# Fitting a nanobody to an Arthrobacter DUF3846 domain

A polar group at an interface gives up water and needs a new partner, while a nonpolar group needs a surface that matches its shape. This site, on a DUF3846 domain-containing protein from an unclassified Arthrobacter, posed both problems at once. It combined accessible strand backbone, acidic loops and scattered hydrophobic side chains. Every structure and binding effect described here was computed rather than measured.

Target sequence: MNTTYNALVVPARLTQPVRIEAVNTDMSALQKVLAGNVGSITGADWHVYLNDEGNRMPPNVRAEVLIREAGVDIEDCVHGAAVFLGLEGMFRNRTFRAI

Starting nanobody (VHH): QVQLQESGGGLVQPGGSLRLSCAASGSIFNINNFGWYRQDPGKGRELVALIFRSGRKVYAGSVKGRFTISRDNAKNTVYLEMSSLKPEDTAVYYCNAFIRLSGDRFEDFWGQGTQVTVSS

A model of the two together, with the target as the first chain:
Amino acid sequence: MNTTYNALVVPARLTQPVRIEAVNTDMSALQKVLAGNVGSITGADWHVYLNDEGNRMPPNVRAEVLIREAGVDIEDCVHGAAVFLGLEGMFRNRTFRAI
Amino acid sequence: QVQLQESGGGLVQPGGSLRLSCAASGSIFNINNFGWYRQDPGKGRELVALIFRSGRKVYAGSVKGRFTISRDNAKNTVYLEMSSLKPEDTAVYYCNAFIRLSGDRFEDFWGQGTQVTVSS
């Protein structure tokens, strides 16, 4: 049985809403959401999964804000969709645009 | 089973240099990204640097320009070249690898940590 998590899906385009979806951690589910090779940044009790081929994708300013709000000192631009595990509660308690 | 083995930590004076290494072994289909994280006592683990399979690199702002991450895919090894070291860089440094084990299965692996101490 694959483990399923509630994930915060952050599309790169601002016209597409941030949403919470049930995903599992196998690669086929992550690859469908991220549309490519997957990289990972690990926080204390959370993870974000990113597209490895970022330069071919639009910038994702909402994902950058959320990564910094979660305490990661990152200077490089995030591109493409991002999938966060462990930050669902943070999103529900704030408007995403204020993050 | 996958294992990460770190080496290269130690005691160094401010302004000095160190090179950390971390080798991955075991049943590995490929390594999506390597990373170096560090942890001070009483604090959370923080990202230092990442290197993706594509070669794209990401650095924490506090180390950019001083640290260089690189990988050798033939050896499944990641390196962290640290220069211009400051006392604030004192921490346990952990190697991380996000690894494809088979088909659709991915897992994060961590090394045991290696101590870096910058002190006069």

Numbering runs sequentially along each chain, with no antibody scheme. Every change was made in the binder, and each candidate was compared with the working design, the best one up to that point.

## 1. F52L

The modelled interface after F52L was plausibly as stable as before. In CDR2, phenylalanine had rested against target G39 and D52, and leucine kept only the D52 contact. Elsewhere, binder G61 gained a backbone hydrogen bond with target D73, and binder R100 reached target M27. An aromatic ring seemed dispensable when another hydrophobic group replaced it. The working design kept F52.

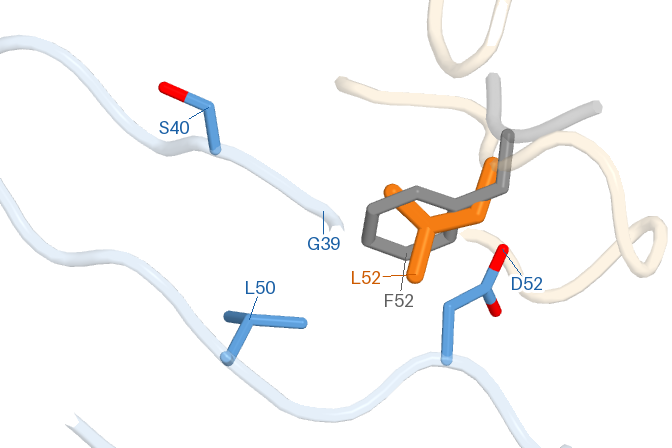
F52L near target G39, S40, L50 and D52, with the old side chain gray, the new one orange and target residues blue. Each close-up shows one of several predicted models, with close polar atoms joined by dashes; the description keeps to bonds found in a majority of the models.

## 2. N32L

I'd call N32L a heavy loser for predicted binding. This CDR1 asparagine had hydrogen-bonded to the backbone of target V38, and the leucine variant could not be placed reliably on the target. Leucine is similar in size but has no polar group, so it may have been a poor neighbor for exposed backbone. The change was dropped.

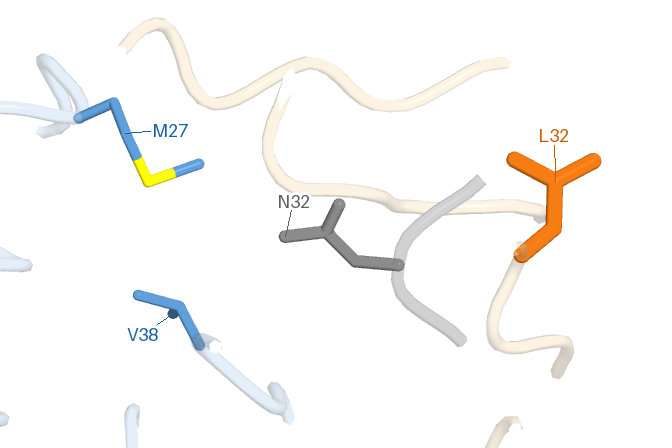
N32L beside target M27 and V38.

## 3. F52K and D108H

With F52K and D108H, the predicted grip on the target loosened sharply. Binder F52 had covered target G39 and D52, while D108 in CDR3 had only grazed target S40, T42 and H47. No dependable bound structure emerged. Burying a lysine charge could have been costly even near an aspartate, but the two effects could not be separated. Neither change was kept.

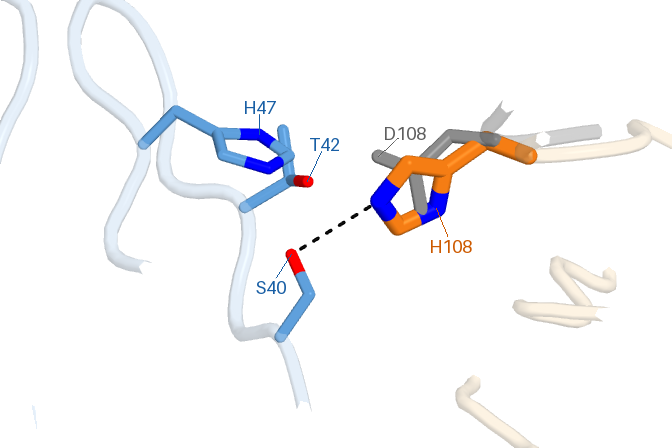
D108H with target S40, T42 and H47.

## 4. N33S and S54T

For this binder, N33S with S54T was binding-neutral in the predictions. In CDR1, serine preserved the asparagine's hydrogen bond to the backbone of target S40. In CDR2, threonine preserved the backbone and side-chain bonds to target D52 and added some packing there. Both replacements were small and polar, which probably let them do the same jobs. Extra CDR3 contacts brought no clear benefit, and the working design stood.

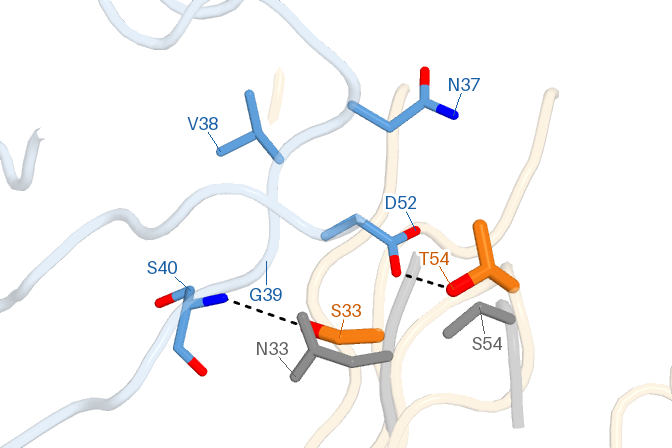
S54T and N33S with target N37 through S40 and D52.

## 5. F52E and S54G

In the computational screen, F52E with S54G was predicted to weaken binding severely. Both original residues had engaged target D52, one by packing and the other by hydrogen bonding, and the variant found no convincing binding arrangement. Glutamate would put a negative charge beside that aspartate, while glycine would remove its hydroxyl partner. Either could have mattered, and both were discarded.

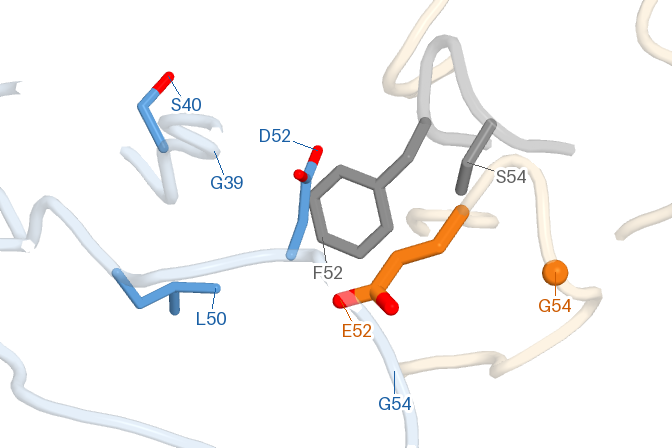
F52E and S54G with target G39, S40, L50, D52 and G54.

## 6. D104H

After D104H, the computed interface was plausibly no more or less stable. The CDR3 aspartate had lain against target M27 and S28, with a backbone hydrogen bond to M27. Histidine only skimmed these residues and target D26. Since little was predicted to change, this loop position probably contributed modestly. D104 stayed.

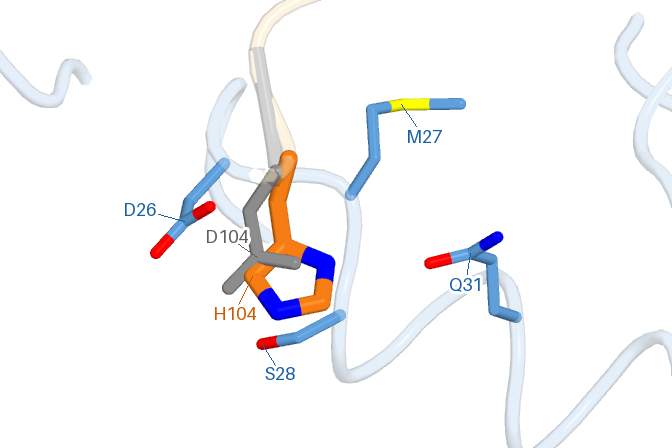
D104H near target D26, M27, S28 and Q31.

## 7. V58I

I'd call V58I a winner for predicted binding. The CDR2 valine had touched target I74, and isoleucine, one carbon larger, reached D76 as well. Binder Y59 gained a backbone hydrogen bond with target E75, framework K64 settled against E75, and R100 met target M27. The added bulk plausibly seated the binder better along this loop. V58I entered the working design.

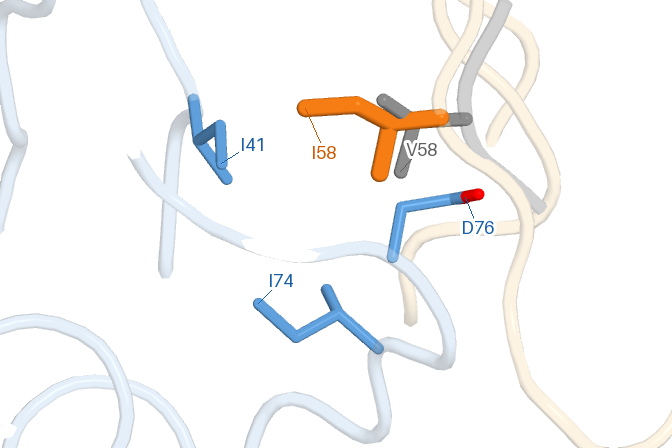
V58I beside target I41, I74 and D76.

## 8. I58A and D108H

The modelled grip of the I58A, D108H variant loosened. Alanine still touched target I74 but no longer reached D76. Binder D108 had by now hydrogen-bonded to target T42 and H47, whereas histidine bonded to and leaned on H47 alone. The binder shifted, gaining some packing through N33 and F52 but losing the backbone bonds from Y59 and G61 to target D73, E75 and D76. That fitted a preference for bulk at position 58, although D108H may have shared the blame. Both were rejected.

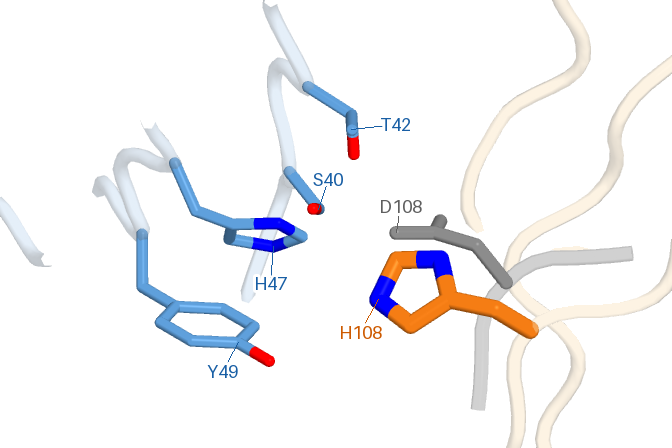
D108H with target S40, T42, H47 and Y49.

## 9. N33L and G103K

For this binder, N33L with G103K was predicted to hinder binding greatly. N33 had bonded to the backbone of target S40, while G103 in CDR3 had no consistent target partner. The variant yielded no trustworthy complex. Leucine lacks the hydrogen-bonding ability that asparagine and serine shared, but replacing glycine could also have disturbed the loop's shape. The pair was set aside.

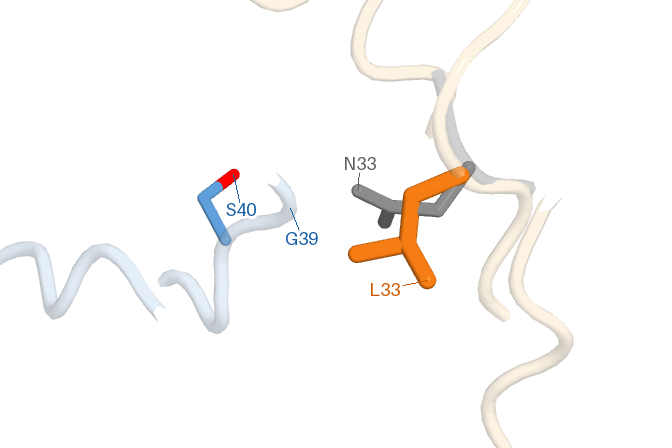
N33L beside target G39 and S40.

## 10. F106M and D108Q

F106M with D108Q was predicted to leave binding essentially unchanged. In CDR3, F106 had spread across target T25, D26, M27, L30 and Y49, whereas methionine touched only M27. Glutamine exchanged the aspartate's bonds to target T42 and H47 for one to S40. Binder F98 and D104 also lost contacts. The thinner interface did not explain the even result, and neither change was adopted.

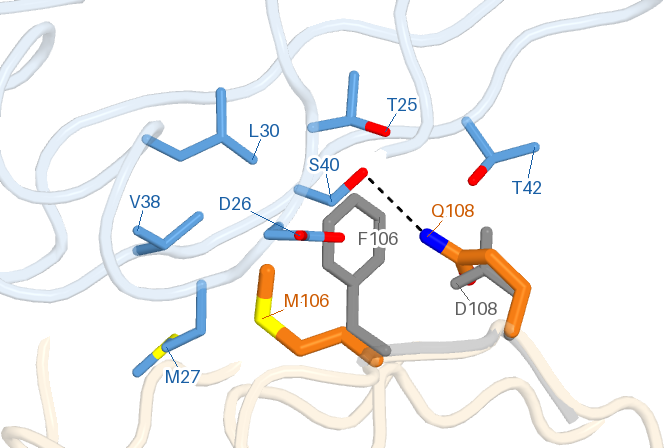
F106M and D108Q with target T25, D26, M27, L30, V38, S40 and T42.

## 11. L50T and F106L

The predicted interface after L50T and F106L was plausibly as stable as before. In CDR2, threonine touched target I41 as leucine had, and framework L47 joined it. Leucine at 106 retained only target M27, and the backbone bonds from binder G61 and S62 to target D73 disappeared. Again, a smaller hydrophobic residue seemed adequate at 106. The working design was unchanged.

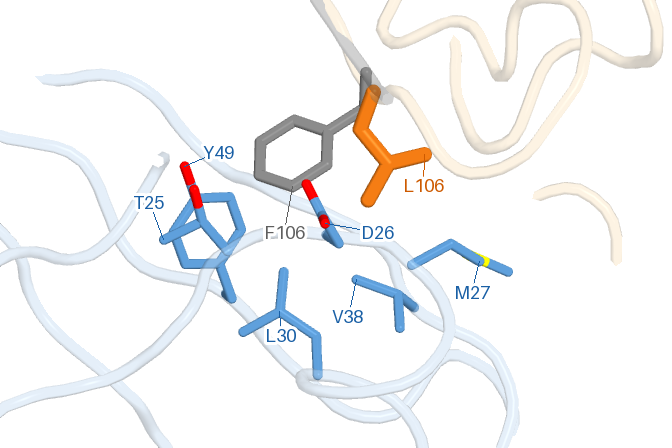
F106L with target T25, D26, M27, L30, V38 and Y49.

## 12. F98T and F106N

I'd call F98T with F106N a loser for predicted binding. F98 in CDR3 had covered target M27, V38, G39, S40 and Y49, and threonine offered just a hydrogen bond to S40. Asparagine at 106 touched only target M27, and binder N32 lost its bond to target V38. Similar contact losses at 106 had been tolerated, so suspicion fell on F98T, though asparagine's polarity could also have hurt. Both phenylalanines stayed.

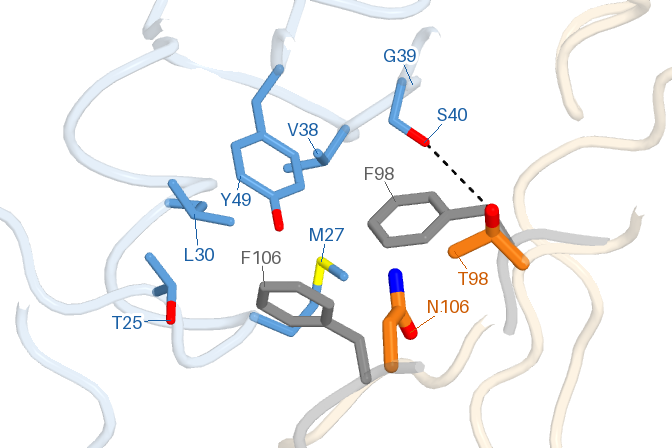
F98T and F106N with target T25, M27, L30, V38 through S40 and Y49.

## 13. L50R and R100W

With L50R and R100W, the computed grip tightened. Binder L50 had simply rested on target I41. Arginine kept that contact, lay along target S40, and hydrogen-bonded to the S40 backbone and to S40 and T42. Its long stem and polar tip plausibly suited a strand with both hydrophobic and hydroxyl side chains. Tryptophan in CDR3 met target M27, as R100 had. Binder I58 also reached target I41, while D104 lost some packing. Neither change was tested alone, and both joined V58I in the working design.

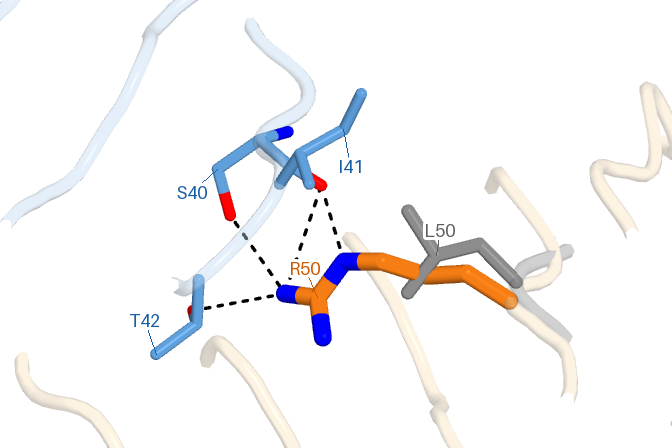
L50R against target S40, I41 and T42.

## 14. N32K and R53Q

For this binder, N32K with R53Q was predicted to be binding-neutral. Lysine gave up the bond to the backbone of target V38 and only brushed the surface. In CDR2, glutamine bonded through its backbone to target D52, which arginine had scarcely reached. That gain may have offset the loss. Alternatively, the trouble with N32L may have been leucine's nonpolar character more than the missing bond. Neither change was retained.

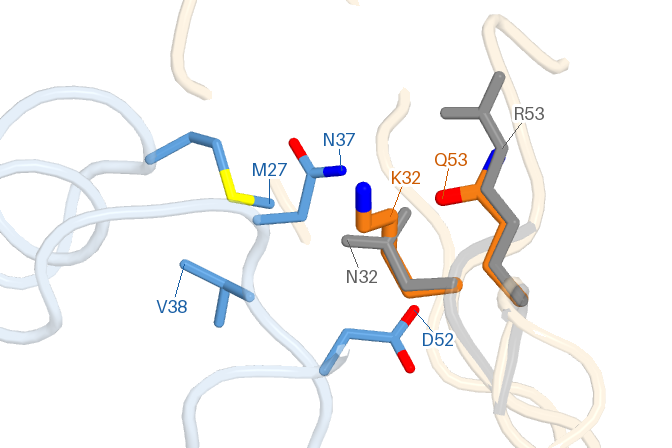
N32K and R53Q with target M27, N37, V38 and D52.

## 15. Y59F

In the screen, Y59F was predicted to leave binding about the same. This CDR2 residue had bonded to target D76 through its backbone, so removing the ring hydroxyl left that bond intact. Phenylalanine added a backbone bond with target E75, while binder D108 lost its packing on target T42. The hydroxyl appeared unimportant, and Y59 remained.

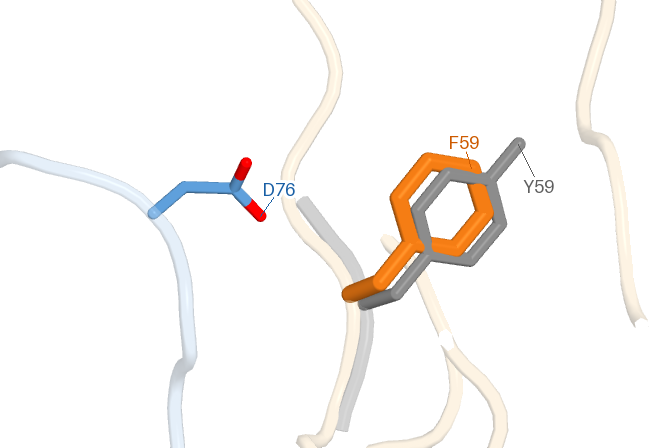
Y59F near target D76.

## 16. R56Y and F98E

The modelled interface after R56Y and F98E was plausibly far less stable. In CDR2, tyrosine preserved the arginine's hydrogen bond to the backbone of target C77. Glutamate traded the ring's packing on target V38, G39, S40 and Y49 for a bond to S40, and binder N33 lost its hold on the S40 backbone. A charge on this largely nonpolar patch was the likelier cause, though R56Y was not tested separately. Both were rejected.

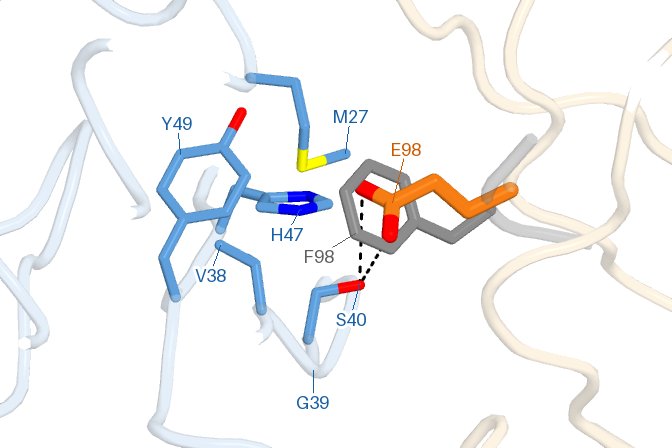
F98E with target M27, V38 through S40, H47 and Y49.

## What this target wants

The best design was candidate 13, carrying V58I, L50R and R100W. It was predicted to bind far better than the starting nanobody, with a confidently modelled interface.

Final sequence: QVQLQESGGGLVQPGGSLRLSCAASGSIFNINNFGWYRQDPGKGRELVARIFRSGRKIYAGSVKGRFTISRDNAKNTVYLEMSSLKPEDTAVYYCNAFIWLSGDRFEDFWGQGTQVTVSS

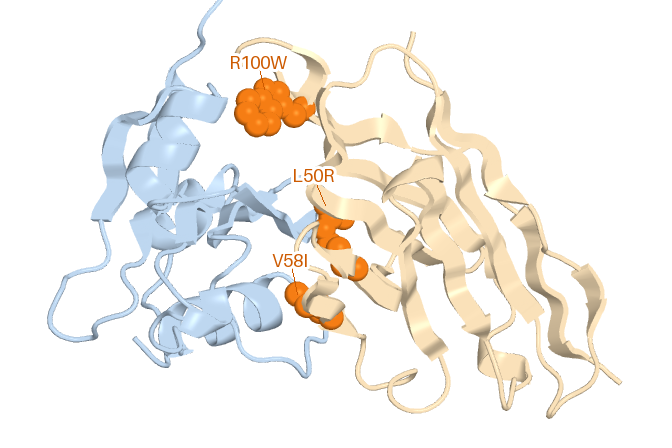
The whole final complex, with the target pale blue, the binder pale orange and the side chains that differ from the start as orange spheres.

The predictions favored a binder that both bonded to and covered the target strand from V38 to T42. Binder N32, N33, Y37 and R50 supplied hydrogen bonds to its backbone, and F98 supplied a broad nonpolar face. Arginine at 50 was favored together with tryptophan at 100, which lay on target M27. The clearest single lesson was isoleucine at 58, filling the space by target I74 and D76.

Around target D52, the predictions favored a hydrophobic residue at binder position 52 and a small hydroxyl at 54. They tolerated serine at 33, histidine at 104, phenylalanine at 59, and methionine or leucine at 106.

The firmest predicted warning was against leucine at 32. Evidence from paired changes also argued against leucine at 33, a charge at 52, glycine at 54, alanine at 58, histidine at 108 and a polar replacement for F98.